Q: What is the starting design, and how does it sit on its target?

The target, a DUF5655 domain-containing protein from Flavobacteriaceae: MKPAENYILDQPEPYKSILMHLQILIESTFPEVDLQFKWNIPFYYLEQKPFCYLNPSKKKGYVDVAFWASAHLTKYNEHLISENRKVVKSLRYYKLEDINEEILLTVLKEAHQLKGKGFYKKKD

The binder, a nanobody numbered sequentially along its chain: QLQLVESGGGLVQAGGSMRLSCAASGTLIPEFMGWHRQAPGKQRELVAKISTIGSILDDSVKGRFTISRDNTKNTVYLQMNSLKVEDTAVYYCAAFSLSEYGDTYWGQGTQVTVSS

Predicted structure:
Amino acid sequence: MKPAENYILDQPEPYKSILMHLQILIESTFPEVDLQFKWNIPFYYLEQKPFCYLNPSKKKGYVDVAFWASAHLTKYNEHLISENRKVVKSLRYYKLEDINEEILLTVLKEAHQLKGKGFYKKKD
Amino acid sequence: QLQLVESGGGLVQAGGSMRLSCAASGTLIPEFMGWHRQAPGKQRELVAKISTIGSILDDSVKGRFTISRDNTKNTVYLQMNSLKVEDTAVYYCAAFSLSEYGDTYWGQGTQVTVSS
């Protein structure tokens, strides 16, 4: 079992259920993604480049899905959370029922199409 | 490019305190910064990480260590209190950037030795 999978199974509820659901959706939609474990959280890579990561915050009570392509995302922007981050945007889930699969898959598919774009938006 | 400049460390008696600092230089803003440590004969393990949305400490140092960030200087600090002999390790500052390669950048390491 991969280290990131062990991590997910070891999380308390509701984080475990949210993370498992996200894992299933991401991997079934994009079978070519590579799941790694860095900084004690799951990271998904496409073709050796970062795609997204899953970041639970037990202190604040949510799980973030944060996107490498954040600067380039255009769909469902009203659902993307930036807070005090200059570039990174995330979808945020406090409970399993918060996962809107249409929103999540649409944003994931847009991020997938943007693979190979830089982390920052180019000025031109 | 991201370069990490570590400071602090050295010898301290058990129960003592020590502060490590790590300044990141370059044009990239790291997504995560923090410390890993490597005791003799062991693998490098995460001690503490911090981002703009919060911080996490390993359970073995919770309540004794504190991590903080000065966003104006792109610098993080690890305050280590109530030090134990088992805290003896090389402490590596680390930063993760979501740049083109999504890489972890490592400092050269700082020895912390806790004597009984």

A: It centers on the target's loop residue Trp39, surrounding it with Phe32 of CDR1, framework residues His36 and Leu46, Lys49 of CDR2, and Ala94, Phe96 and Thr104 of CDR3. Binder Glu31 meets target Tyr53, while binder Leu98 reaches target Trp68. All structures and outcomes here are computed predictions, with nothing measured in a lab. Each variant is compared with its parent, the best design so far.

Q: What do L98W and T104V do in CDR3?

A: Together they are predicted to weaken binding. In the parent, Leu98 lies against target Trp68, Val88 and Phe119, and Thr104 hydrogen-bonds to target Trp39. Tryptophan adds bulk and valine lacks a hydroxyl, so either could be responsible, but the variant cannot be placed reliably.

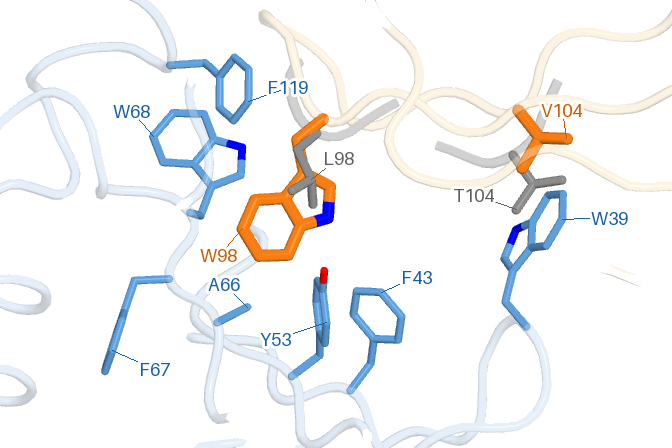
L98W and T104V near target Trp39, Trp68 and Phe119, with old side chains gray, new ones orange and target residues blue. In every panel, a dashed line is a polar contact in that particular model; the discussion ignores those that don't recur across predictions.

Q: And F32I in CDR1?

A: The modelled interaction gets weaker. Binder Phe32 nestles among target Trp39, Ile41, Phe43 and Tyr53. Isoleucine's contacts are uncertain, but this largely aromatic patch probably suits a flat ring better than a branched chain.

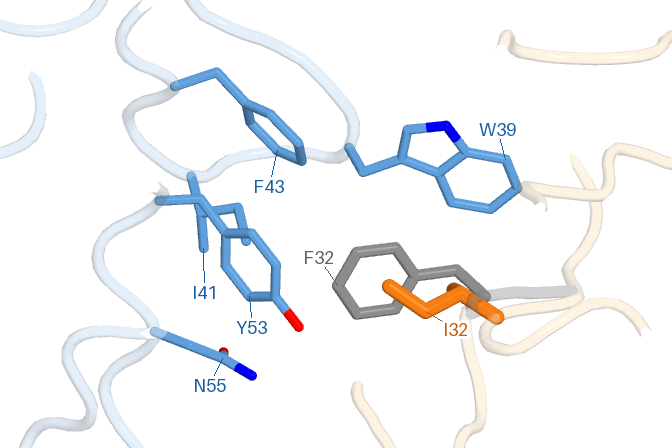
F32I overlaid on the parent's pose, beside target Trp39, Ile41, Phe43 and Tyr53.

Q: What about M33L in CDR1 with T104I?

A: The pair is computed to be unfavorable. Binder Met33 only grazes target Trp39, whereas Thr104 makes a hydrogen bond that an isoleucine side chain cannot. That loss is a plausible cause, though no dependable structure supports it.

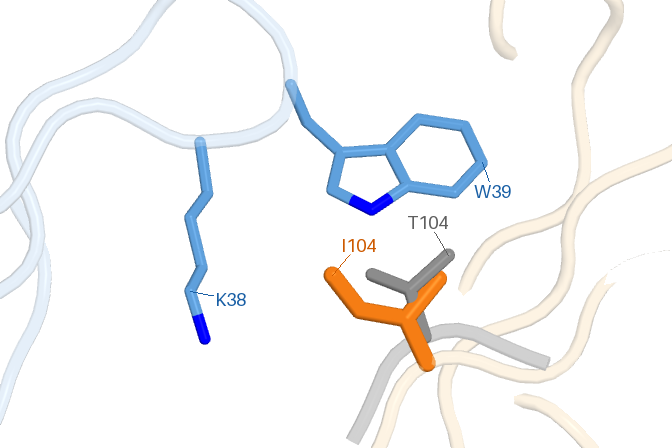
T104I superimposed on the parent's pose, near target Lys38 and Trp39.

Q: How does L98N fare?

A: It is predicted to be harmless, with no gain, so the parent stays. Asparagine keeps leucine's contacts with target Trp68 and Phe119 but drops Val88, suggesting that this position need not be strictly hydrophobic.

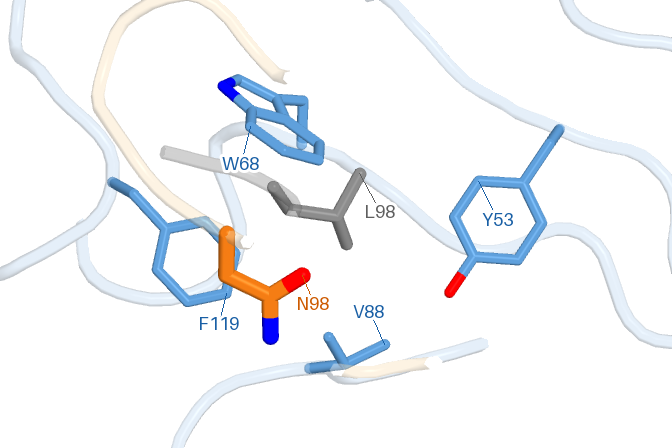
L98N among target Trp68, Val88 and Phe119.

Q: What happens with S55T in CDR2?

A: Predicted binding is about unchanged, and the mutation is not kept. Neither of these small hydroxyl-bearing residues touches the target consistently.

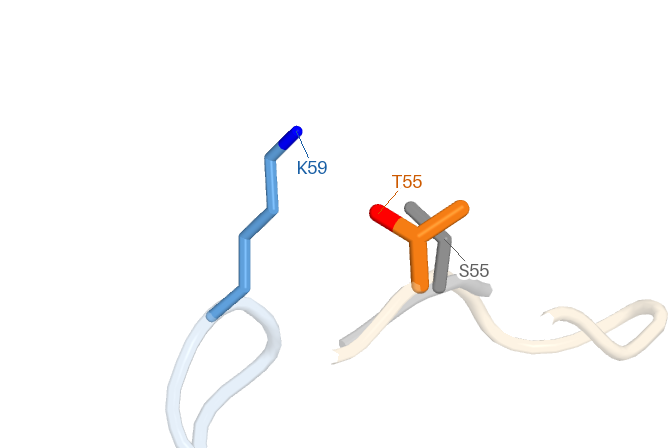
S55T with target Lys59.

Q: And A95V with T104V, both in CDR3?

A: This variant is predicted to bind more weakly, and its placement is unresolved. Binder Ala95 hardly reaches target Trp39, while the hydroxyl of Thr104 is again removed. The recurring loss casts suspicion on position 104, but another mutation accompanies it each time.

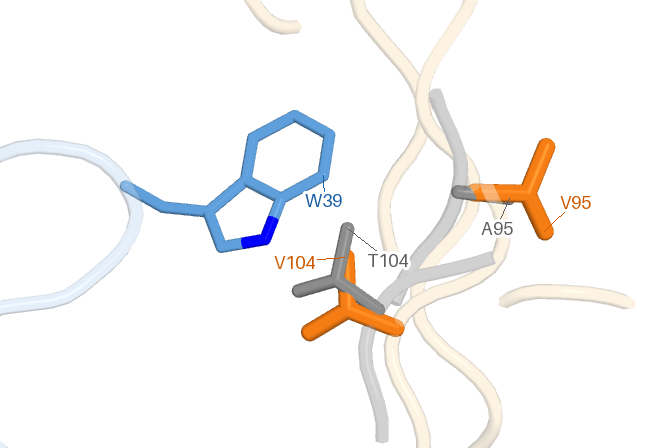
A95V and T104V laid over the parent's pose, around target Trp39.

Q: What do L98I and E100T do in that loop?

A: They are predicted to be harmful together. Isoleucine branches closer to the backbone than leucine and may fit target Trp68, Val88 and Phe119 less well. Threonine removes a negative charge that brushes target Lys49. Without a trustworthy model of the complex, both explanations remain tentative.

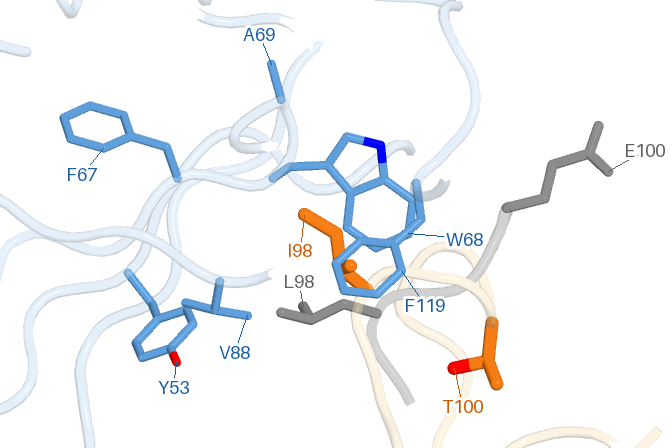
L98I and E100T overlaid on the parent's pose, near target Trp68, Val88 and Phe119.

Q: How about E31W in CDR1?

A: It is predicted to weaken binding. Glutamate both rests against target Tyr53 and hydrogen-bonds to it. A bulky indole may disrupt that polar pairing, although where this variant sits is unclear.

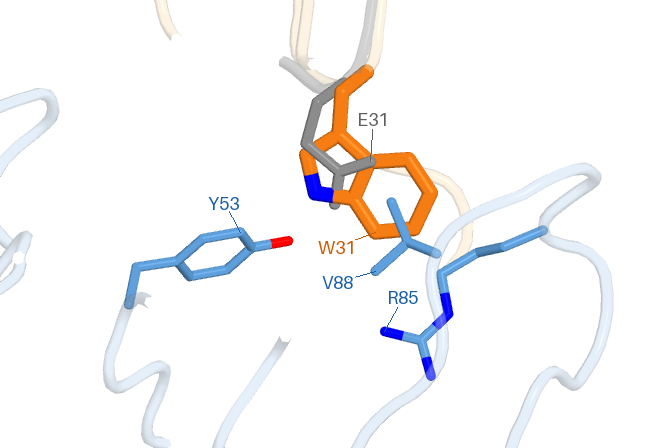
E31W superimposed on the parent's pose, with target Tyr53, Arg85 and Val88.

Q: What does S55N do?

A: This variant is predicted to bind far more tightly and becomes the parent. Like serine and threonine, asparagine has no consistent target contact here, so local contacts do not explain the gain. Elsewhere, binder Ile53 now meets target Asn84, and binder Leu98 gains contact with target Pro50 and a backbone hydrogen bond to Trp68. Asparagine may favor a CDR2 shape that seats the nanobody differently.

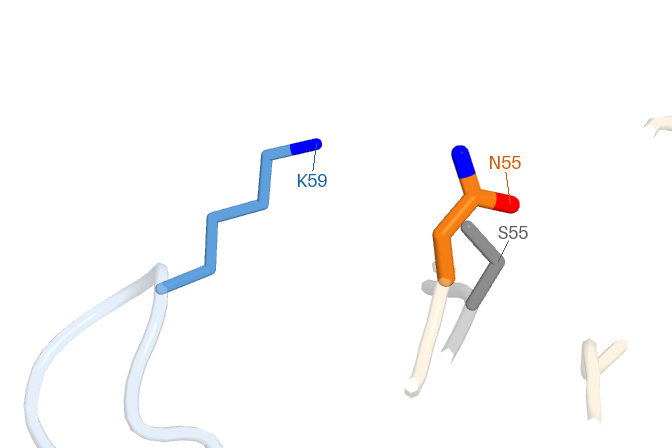
S55N with target Lys59.

Q: With that in place, what about F96V in CDR3?

A: The modelled interaction gets weaker. Valine keeps contact with target Trp39 but trades Phe43 for Trp68. A backbone hydrogen bond to Trp68 passes from binder Leu98 to Ser99, and Leu98 loses target Pro50 and Tyr53. Valine may be too short to fill phenylalanine's space.

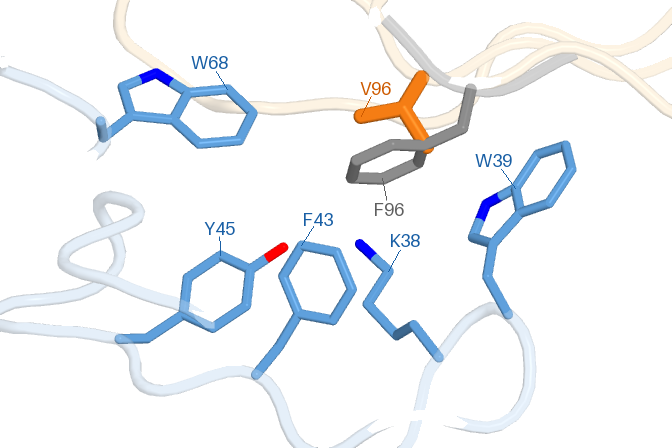
F96V among target Trp39, Phe43 and Trp68.

Q: And M33L alone?

A: It is computed to be neutral and is not carried forward. Leucine skims target Trp39 as methionine does, though binder Ser99 loses touch with target Tyr120. This points to T104I as the likelier problem in the earlier pair, allowing for the different parent.

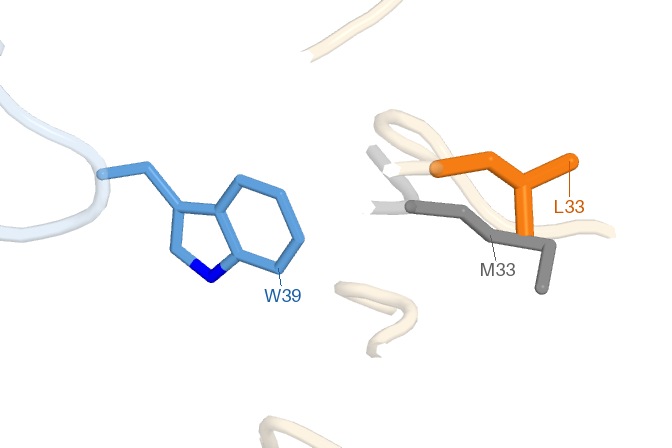
M33L beside target Trp39.

Q: What is the effect of F96G?

A: It is predicted to weaken binding greatly, and no reliable arrangement emerges. Removing the side chain that lies against target Trp39 and Phe43 probably leaves a cavity, and glycine may also loosen CDR3.

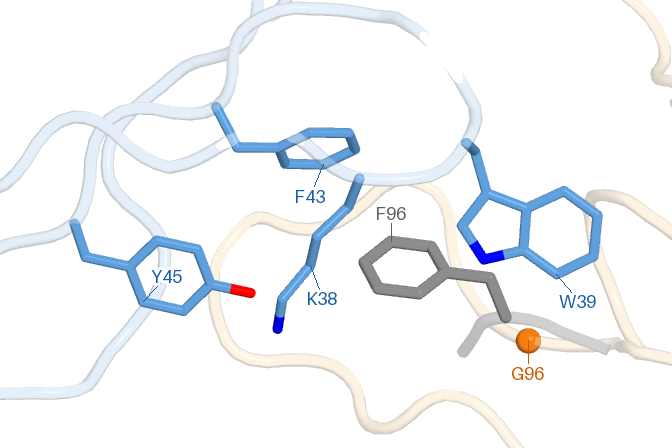
F96G laid over the parent's pose, near target Trp39 and Phe43.

Q: What about T52G in CDR2 with F96L?

A: The modelled interaction gets much stronger, and both mutations are kept. Binder Leu96 retains target Trp39 and Phe43 and adds Trp68, plausibly because it reaches farther than valine. Binder Gly52 lightly touches target Glu83, Asn84 and Arg85, where threonine has no stable contact. Binder Phe32 gains target Phe43, and the backbone of binder Ser99 bonds to Trp68. Meanwhile, binder Leu98 trades target Pro50 and Tyr53 for Val87, and binder Ile53 leaves Asn84. Neither mutation can be credited alone.

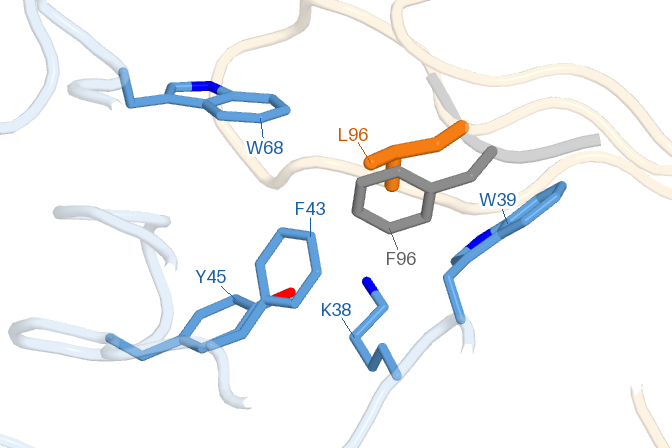
F96L among target Trp39, Phe43 and Trp68.

Q: How do S99M and E100R fare in CDR3?

A: They are computed to be unfavorable. Binder Glu100 forms a salt bridge with target Lys49, and arginine puts two positive charges together instead. Methionine loses serine's backbone hydrogen bond to target Trp68, and binder Leu98 also leaves that ring. A new contact between binder Leu28 and target Tyr120 apparently does not compensate.

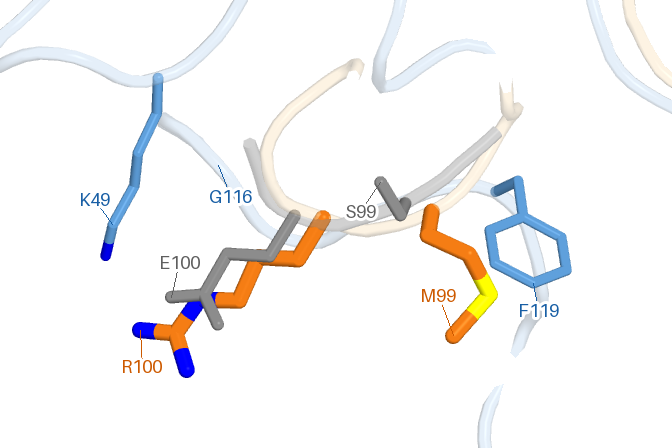
S99M and E100R near target Lys49 and Phe119.

Q: And I53V with G54D in CDR2?

A: The pair is predicted to be helpful and joins the parent. Valine preserves isoleucine's backbone hydrogen bond to target Lys60 and its contacts with Glu83 and Arg85. Where glycine has no lasting contact, aspartate hydrogen-bonds to target Ser57 and forms a salt bridge with Lys59, which binder Asn55 now also hydrogen-bonds. These polar links may explain the gain, though the mutations are not separated.

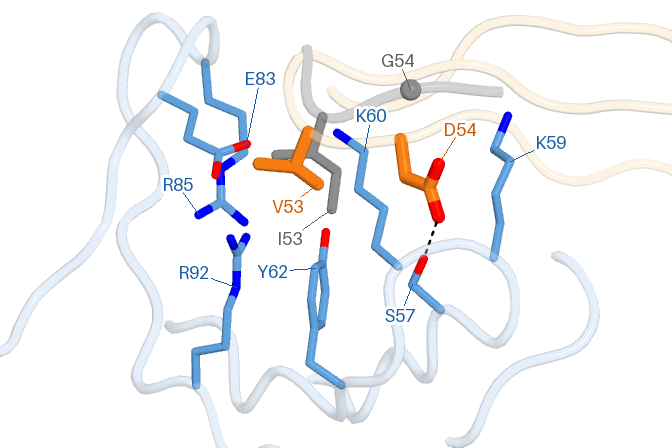
I53V and G54D with target Ser57, Lys59, Lys60, Glu83 and Arg85.

Q: What do G34S in CDR1 and Y101R in CDR3 do?

A: They are predicted to be very harmful. Serine presses against target Trp39, which glycine only grazes, while binder His36 and Leu46 lose that ring and binder Phe32 loses target Phe43. Arginine gives up tyrosine's contact with target Lys49 and scarcely reaches Pro50. Crowding at Trp39 and positive charge near that lysine could both contribute.

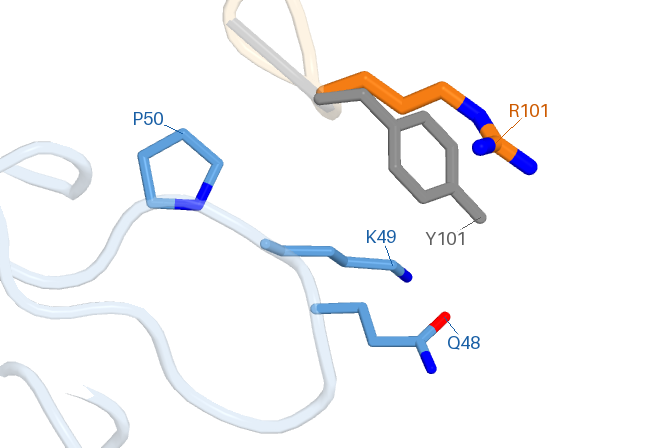
Y101R beside target Gln48, Lys49 and Pro50.

Q: Which design ranks highest overall?

A: The one carrying T52G, I53V, G54D, S55N and F96L. It is predicted to bind far more tightly than the start, with a confidently modelled interface.

Its sequence: QLQLVESGGGLVQAGGSMRLSCAASGTLIPEFMGWHRQAPGKQRELVAKISGVDNILDDSVKGRFTISRDNTKNTVYLQMNSLKVEDTAVYYCAALSLSEYGDTYWGQGTQVTVSS

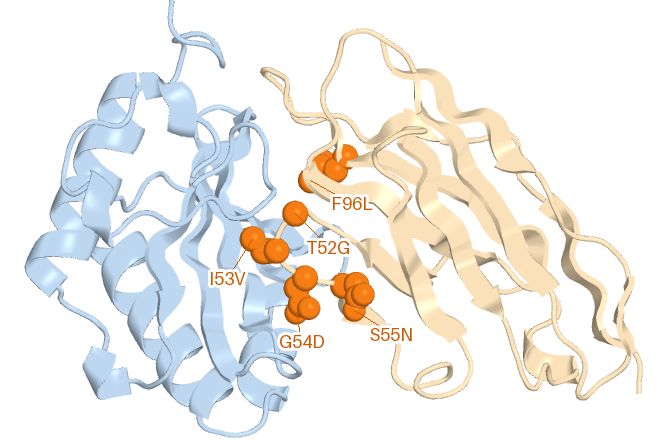
The final complex, with the target pale blue, the binder pale orange and side chains that differ from the start as orange spheres.

Q: What does this target want from a binder?

A: The predictions favor a close enclosure of target Trp39 by binder Phe32, His36, Leu46, Lys49, Ala94, Leu96 and Thr104. That appears to mean a ring at 32, a hydrophobic side chain longer than valine at 96, and probably a hydroxyl at 104, with Glu31 nearby to meet target Tyr53.

Around this core, they favor acidic binder residues at 54 and 100, facing target Lys59 and Lys49, with binder Tyr101 against the latter. In CDR2 they favor asparagine at 55, and the best design has glycine at 52, bonded backbone to backbone with target Asn84. They argue against tryptophan at 31, isoleucine at 32 and small residues at 96. Less certainly, since those mutations come in pairs, they also disfavor added bulk at 34 and positive charge at 100 or 101.